# Side-chain changes in a minibinder against a Bacteroidia cofactor biosynthesis protein

The target is a dinitrogenase iron-molybdenum cofactor biosynthesis domain-containing protein from Bacteroidia.

Target sequence: MIIAIAANKNNLKALVDPHFGKCNWFCLYDTETHQNSFIENPASQNQENAGCDAAELLLVENISMAVAGRFGSKVVDVFRKNNIQMVIPEIQQTLSEIINHIK

Starting binder: QELKLEFNPFGFYYIVYKSKNGKTILISIEKKNKTFVARVYVADDDDDDDDGEPITFYIAESGLEYFLKLLEKLLKKLD

Modelled complex:
């Protein structure tokens, strides 16, 4: 399955971003191959609907789970309708820590 | 109206409760050893403005079902 982790930077030492739609990057981690990649979040610069625009971007990537500190209610509705799980981790966790927990 | 566990093979669960006044409550559950950690918060209408912190509950493994039933009852009373 593909897991999207909201990130403020494009490396595994980055912290999980508390804001799903305003993060600069998403880390896409494939639990089958154990490989990750980063995609830039163009919606981070949107003044409106950043969360929904980010959610639509991730739907194209066929994610099964999203990790961030917060999700807005509209994003929750989109992800629930598409059977995407939402995880709120402990604060101050890095992307590598999340991936190691998932393994 | 019904709380369902949406099982994740990695030990993460989530539950969405919709109140009568349209509030969305997200319950994120993580299994840690012999306990569960639940983080409950109200999602606002815009995910970019949510400064709220989740309320954290530490639950014994045997108490998870009871906790979920109690939480559902409390959420319904607050509607």
């Amino acid at each position: 399955m593909i897991i999207a982790i909201a990130a403020n930077k494009n490396n595994l030492k980055a912290l999980v971003d508390p804001h799903f739609g305003k993060c600069n990057w998403f880390c896409l981690y494939d639990t089958e191959t154990h490989q990750n990649s980063f995609i830039e979040n163009p919606a981070s610069q949107n003044q409106e609907n950043a969360g929904c625009d980010a959610a639509e971007l991730l739907l194209v990537e066929n994610i099964s789970m999203a990790v961030a500190g917060r999700f807005g209610s509209k994003v929750v509705d989109v992800f629930r309708k598409n059977n995407i799980q939402m995880v709120i981790p402990e604060i101050q966790q890095t992307l590598s820590e999340i991936i190691n927990h998932i393994k | 109206q019904e709380l369902k566990l949406e099982f994740n093979p990695f030990g993460f669960y989530y539950i969405v409760y919709k109140s009568k006044n349209g509030k969305t409550i997200l319950i994120s559950i993580e299994k840690k050893n012999k306990t569960f950690v639940a983080r409950v918060y109200v999602a606002d209408d815009d995910d970019d403005d949510d400064d709220g912190e989740p309320i954290t509950f530490y639950i014994a493994e045997s108490g998870l079902e009871y906790f979920l039933k109690l939480l559902e009852k409390l959420l319904k009373k607050l509607d």

All structures and binding changes here are computational predictions, not laboratory measurements.

## The strands facing target I88 and E90

The binder mutant R39K is predicted to be indistinguishable from the starting design, which stays as the template for further changes. On the third strand, R39 only grazes target I88 and E90, while the lysine rests against I88. Keeping a long, positive side chain in a lightly engaged position probably alters little.

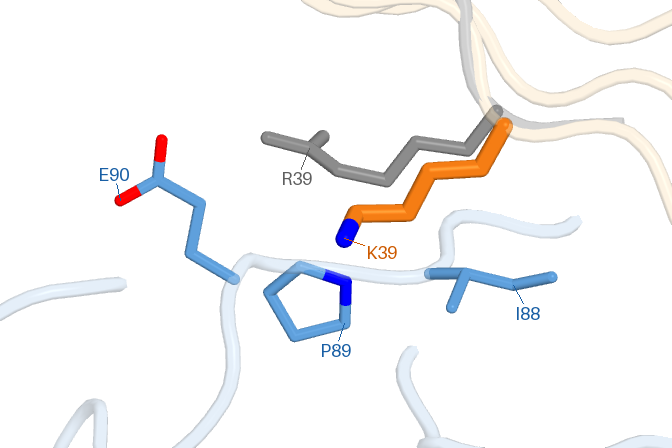
R39K beside target I88, P89 and E90, with the old side chain in gray, the new one in orange and target residues in blue. Dashes in these pictures mark polar contacts in a single prediction; the text follows the consensus of the predictions, so the two can differ.

With K32R and R39K together, modelled binding again matches the template, and neither is kept. Binder K32, on the second strand, forms a salt bridge with target E90. Arginine preserves the charge, but this mutant cannot be placed reliably on the target, so its contacts are unknown.

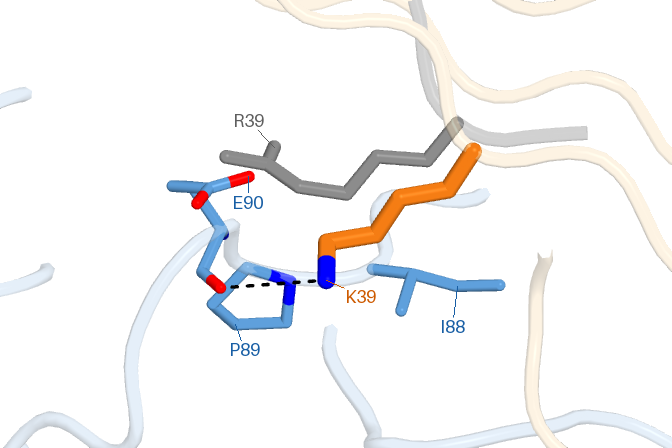
R39K with target I88, P89 and E90.

## The first strand and target R80 to M86

For F7H, Y14E and D50E combined, predicted binding improves, and this mutant becomes the template. On the first strand, Y14 hydrogen-bonds to the backbone of target I84 and lies against Q85 and M86. E14 keeps the Q85 contact, bonds to the M86 backbone and forms a salt bridge with target R80. In the loops, H7 only brushes target Q85, where F7 has a backbone hydrogen bond, and E50 replaces the side-on contact of D50 with a backbone hydrogen bond to target R70. Binder L26 also gains contact with target F71 and M86. The E14 contacts look favorable, but no single change can take the credit.

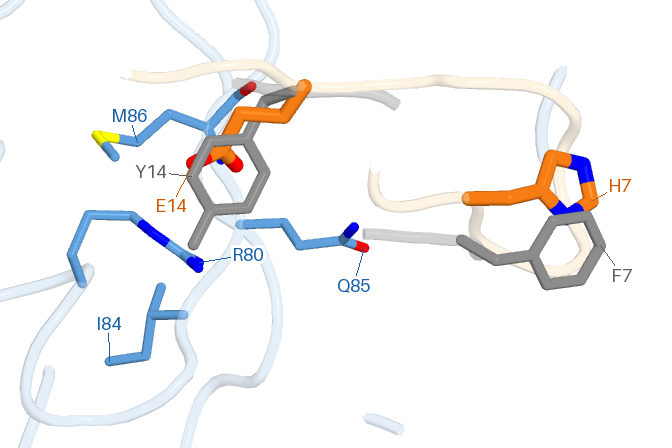
Y14E and F7H with target R80, I84, Q85 and M86.

V16I is expected to bind about as tightly as the template and is not retained. Both side chains sit on the first strand against V76 and R80 of a target helix, so the extra methyl group finds no new partner.

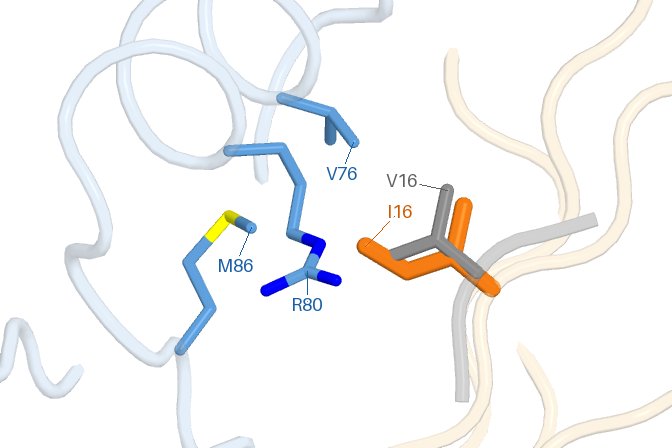
V16I with target V76, R80 and M86.

Introducing E14Q and D47N leaves predicted affinity about level, and the template stands. Q14 loses the salt bridge with target R80 but keeps the Q85 contact and the hydrogen bond to the M86 backbone. In the binder's acidic loop, N47 gives up the contacts of D47 with target N49, C52 and K74. Neither negative charge appears essential here.

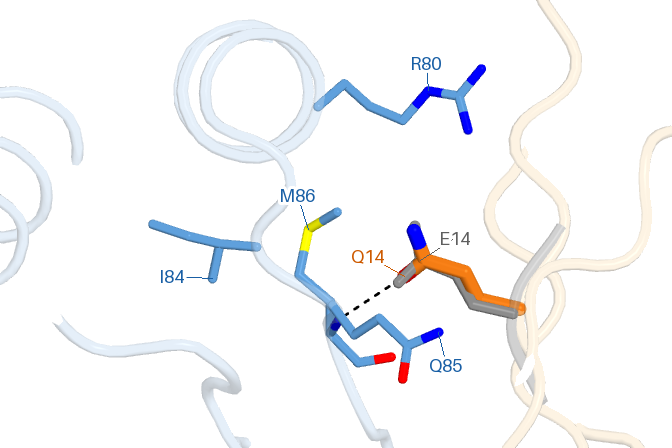
E14Q with target R80, I84, Q85 and M86.

## The center of the sheet and its flanks

For L26S, predicted binding is far worse, and the change is dropped. On the second strand, L26 nestles against target F71, M86 and I88, whereas the mutant has no dependable docked position. A small polar serine probably leaves this hydrophobic patch uncovered.

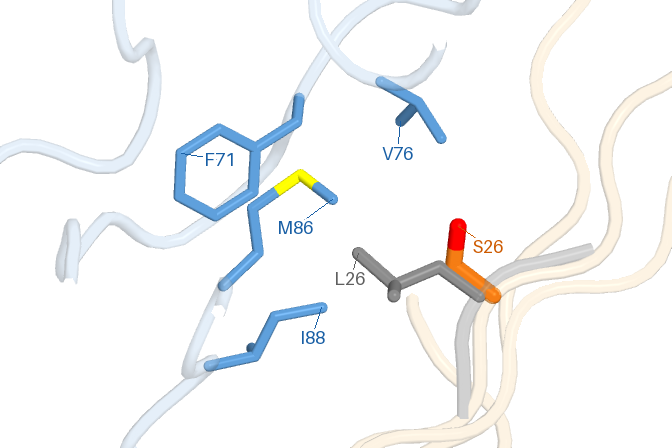
L26S with target F71, V76, M86 and I88.

E30R is predicted to be a looser binder than the template and is discarded. Further along the second strand, E30 has only marginal contact with target H101, while the arginine lies against H101 and hydrogen-bonds to it and to Q93. Elsewhere, binder R39 loses its hydrogen bond to the target I88 backbone, and the acidic loop loses contacts with target N49 and R70. Those losses may outweigh the local gain.

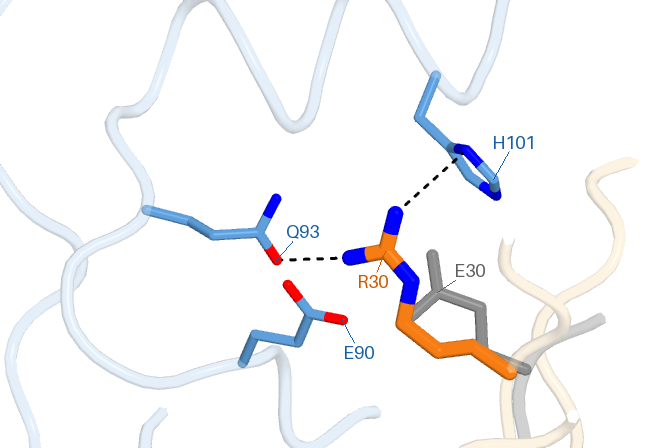
E30R with target E90, Q93 and H101.

With L26F, Y41H and A43I, the binder is modelled to bind much like the template, and none is carried forward. F26 still covers target M86 and I88 but no longer F71. On the third strand, H41 keeps the tyrosine's contact with target I88 and loses R70, while I43 extends the alanine's contact with target S73 to F71 and G72. Gains and losses may cancel, and position 26 seems able to accept another large hydrophobic residue.

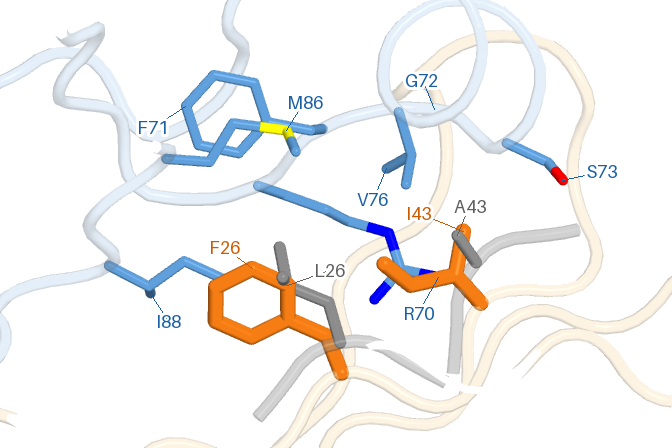
A43I and L26F with target F71, G72, S73, M86 and I88.

## Loops and sheet edges

For D44Y, D48P and P54K, predicted binding worsens, so the template is unchanged. At the end of the third strand, Y44 keeps the main-chain hydrogen bond with target S73. Loop residue D48 only skims the target, whereas P48 rests on target K22 and forms a backbone hydrogen bond with R70. On the fourth strand, K54 largely loses the proline's contact with target I88. Binder D47 and G52 also lose contacts with target N49 and R70, respectively. The loop may be rearranged, but the responsible change is not isolated.

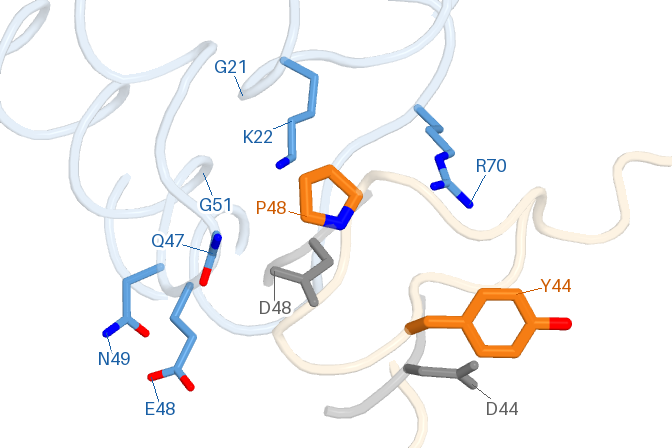
D48P and D44Y with nearby target residues, including K22, N49 and R70.

F10G with R39K is expected to be no tighter or looser than the template, and neither is adopted. Loop residue F10 lies against target M1, T31 and I102, while glycine scarcely reaches H101 and I102. K39 stays against target I88 and E90 but lacks the arginine's P89 contact and its bond to the I88 backbone. Binder F12 gains a backbone hydrogen bond to target Q85, which may compensate. The F10 ring appears dispensable in this combination.

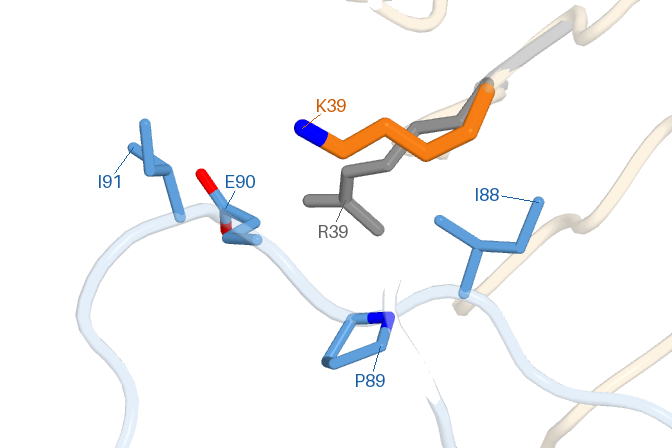
R39K with target I88, P89, E90 and I91.

## Charged and polar contacts

Combining E14I, K18L and K32A gives a far weaker predicted binder, which is set aside. In the template, these strand residues form salt bridges with target R80, D77 and E90, respectively. The nonpolar replacements cannot make those pairs, and no reliable complex emerges. Since glutamine is tolerated at 14, the loss of the R80 bridge alone is an unlikely explanation.

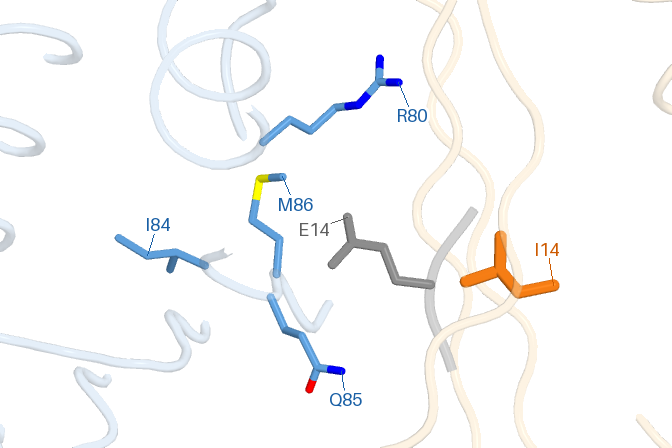
E14I with target R80, I84, Q85 and M86.

For E14R alone, predicted binding is also far worse, with no well-defined binding geometry, and E14 stays. Arginine would put a long, positive side chain beside target R80, where glutamate forms a salt bridge. Because neutral glutamine is accommodated, repulsion or crowding is a likelier cause than the missing bridge.

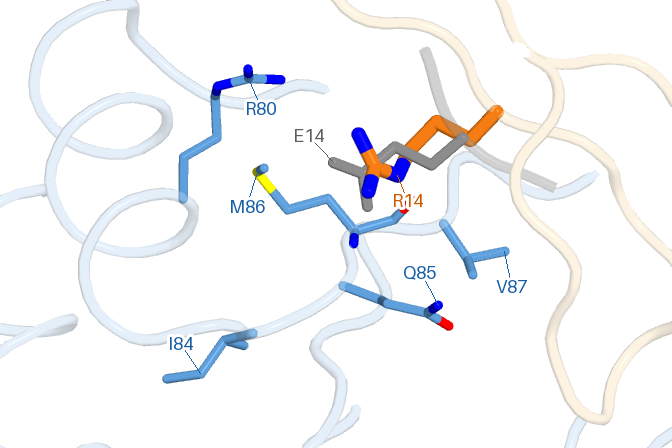
E14R with target R80, I84, Q85, M86 and V87.

D51N is predicted to bind more tightly and becomes the template. In the acidic loop, D51 forms a backbone hydrogen bond with target R70, while N51 has no stable target contact. Binder F10 takes over the target M65 contact from F12, and binder Y41 and D44 lose interactions with target I88 and S73, respectively. These contacts do not explain the gain.

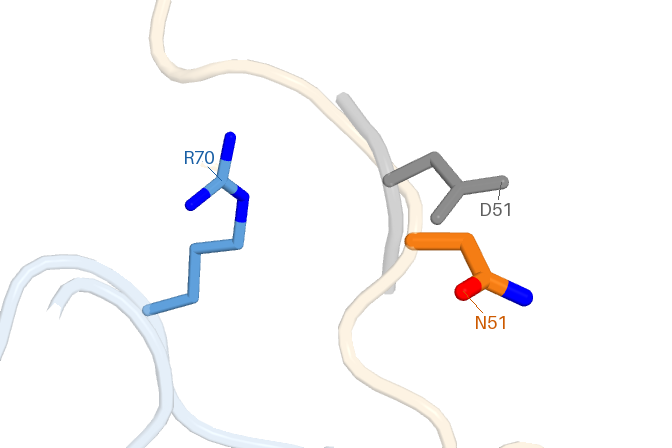
D51N with target R70.

## Loops facing target H19 and M1

With H7K, F12I and E50A, the binder is expected to be far weaker, and the template is retained. In the template, H7 has a backbone hydrogen bond to target Q85, and F12 rests on target V87. E50 lies among target H19, F20, R70 and F71, hydrogen-bonding to H19 and to the backbone of F20 and G21. Alanine cannot supply such side-chain bonds, which makes E50A a plausible cause. However, the mutant's placement is uncertain and the changes are not separated.

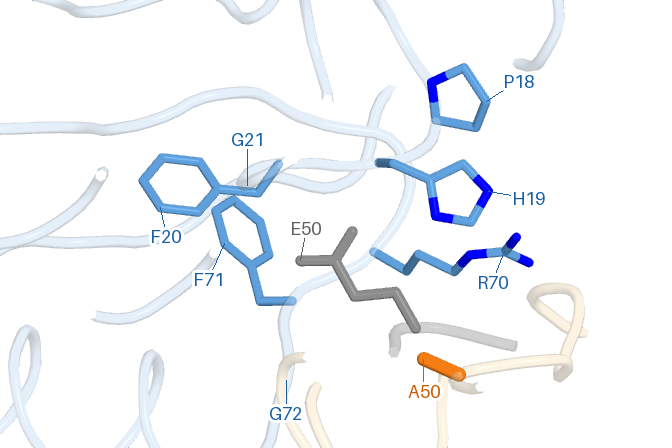
E50A with target H19, F20, G21, R70 and F71.

For P9H and K32R, predicted binding improves, and both enter the template. H9 lies against target M1, as the proline does, and R32 preserves the salt bridge with target E90. Binder F12 gains a backbone hydrogen bond to target Q85, and Y41 regains target I88, although contacts with target M65 and H19 are lost elsewhere. The changed residues keep the same partners, so the benefit may be indirect and cannot be assigned to either.

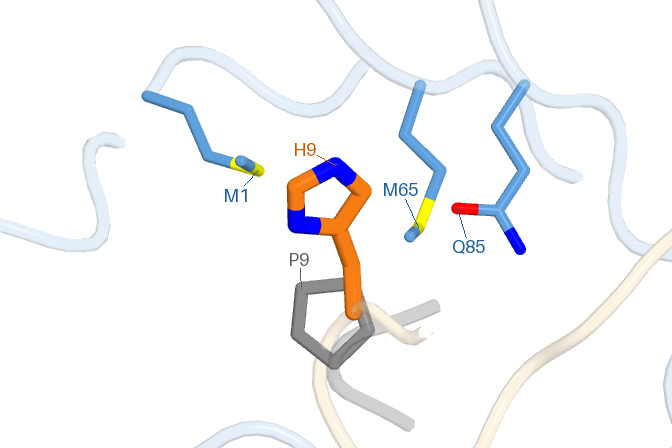
P9H with target M1, M65 and Q85.

## The sheet from target E90 to R70

E30H is about equal to the template in computed affinity and is not kept. Whereas E30 only grazes target H101, the histidine rests against target E90 and hydrogen-bonds to it. Binder V37 also meets E90, while D47 loses a bond to the target G51 backbone. Histidine suits the acidic neighbor chemically, but brings no evident net gain.

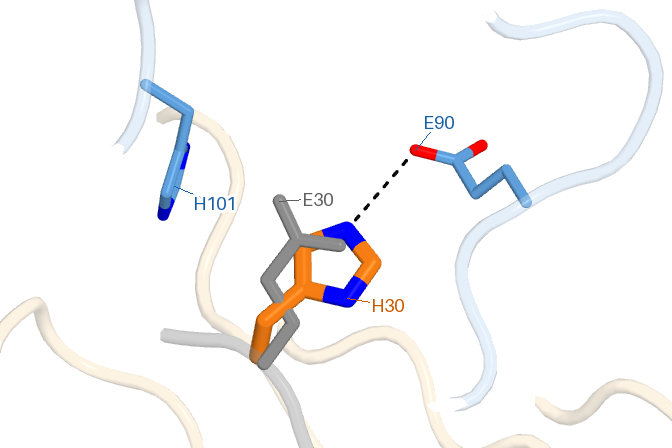
E30H with target E90 and H101.

Pairing E30H with Y41L yields a stronger predicted binder, which becomes the template. H30 again bonds to target E90. L41 keeps the tyrosine's contacts with target R70 and I88 and adds F71. Since E30H alone makes little difference, Y41L appears to supply the gain, at least alongside H30. The compact aliphatic side chain may fit better between F71 and I88.

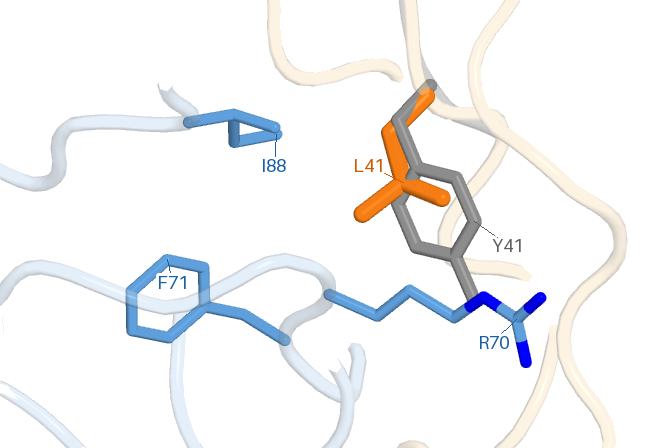
Y41L with target R70, F71 and I88.

For P54V, modelled binding improves, and the change is carried forward. P54 contacts target R70 and I88, while valine touches only R70. Binder D47 gains main-chain hydrogen bonds with target S73 and K74, and D48 meets target N49, although binder L26, L41 and A43 lose some contact. Valine suits a strand better than proline and may let the preceding loop settle differently.

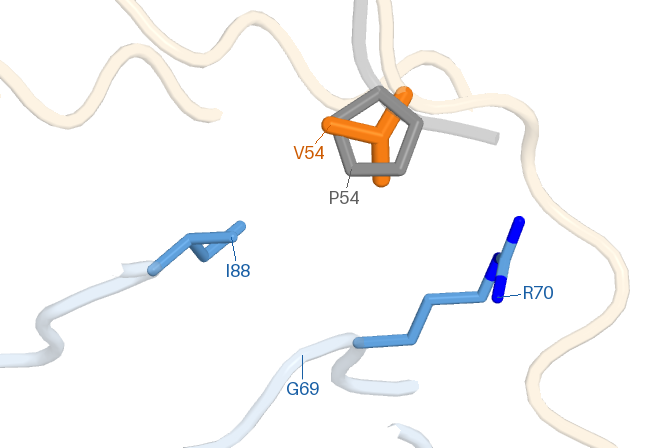
P54V with target G69, R70 and I88.

F12I, K18E and R39K together are predicted to give a looser binder than the template and are not adopted. I12 keeps the contact with target V87 and makes a backbone hydrogen bond to Q85, but loses H101. K39 exchanges the arginine's interactions with target P89 for a salt bridge with E90. E18 replaces the salt bridge to target D77 with a close pair of negative charges. That repulsion is a likely contributor, though neither K18E nor F12I is tested alone.

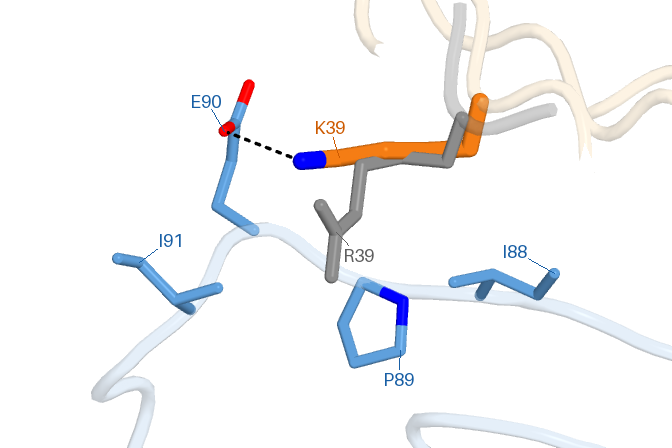
R39K with target I88, P89, E90 and I91.

## The resulting complex

The best design carries F7H, P9H, Y14E, E30H, K32R, Y41L, D50E, D51N and P54V. It is predicted to bind far better than the starting design, with a confidently modelled interface.

Best binder: QELKLEHNHFGFYEIVYKSKNGKTILISIHKRNKTFVARVLVADDDDDDENGEVITFYIAESGLEYFLKLLEKLLKKLD

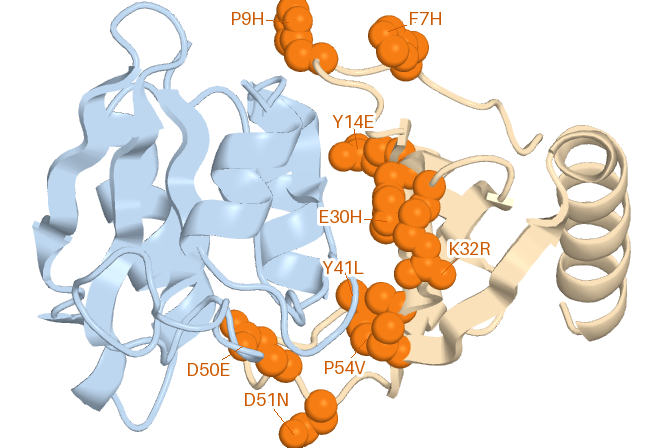
The whole complex, with the target in pale blue, the binder in pale orange and side chains that differ from the start as orange spheres.

## What the target favors

The predictions favor a binder sheet that covers target F71, M86 and I88 with hydrophobic side chains. Binder position 26 needs a large nonpolar residue rather than serine, and leucine is preferred to tyrosine at 41. Valine or isoleucine at 16 covers target V76.

Around this patch, the predictions favor matched polar partners. Binder position 14 takes glutamate or glutamine near target R80 and the M86 backbone, and arginine should be avoided there. Lysine at 18 pairs with target D77, and lysine or arginine at 32 with E90. An acid at 18, or making 14, 18 and 32 all nonpolar, appears unfavorable, although the evidence comes from combined changes. Position 30 tolerates glutamate or histidine better than arginine.

In the acidic loop, the models favor asparagine at binder position 51, with valine just beyond it at 54. Binder E50, which bonds to target H19 and the adjoining backbone, and F12, against target V87, are worth preserving, though neither is tested alone. Binder positions 10 and 39 appear more permissive.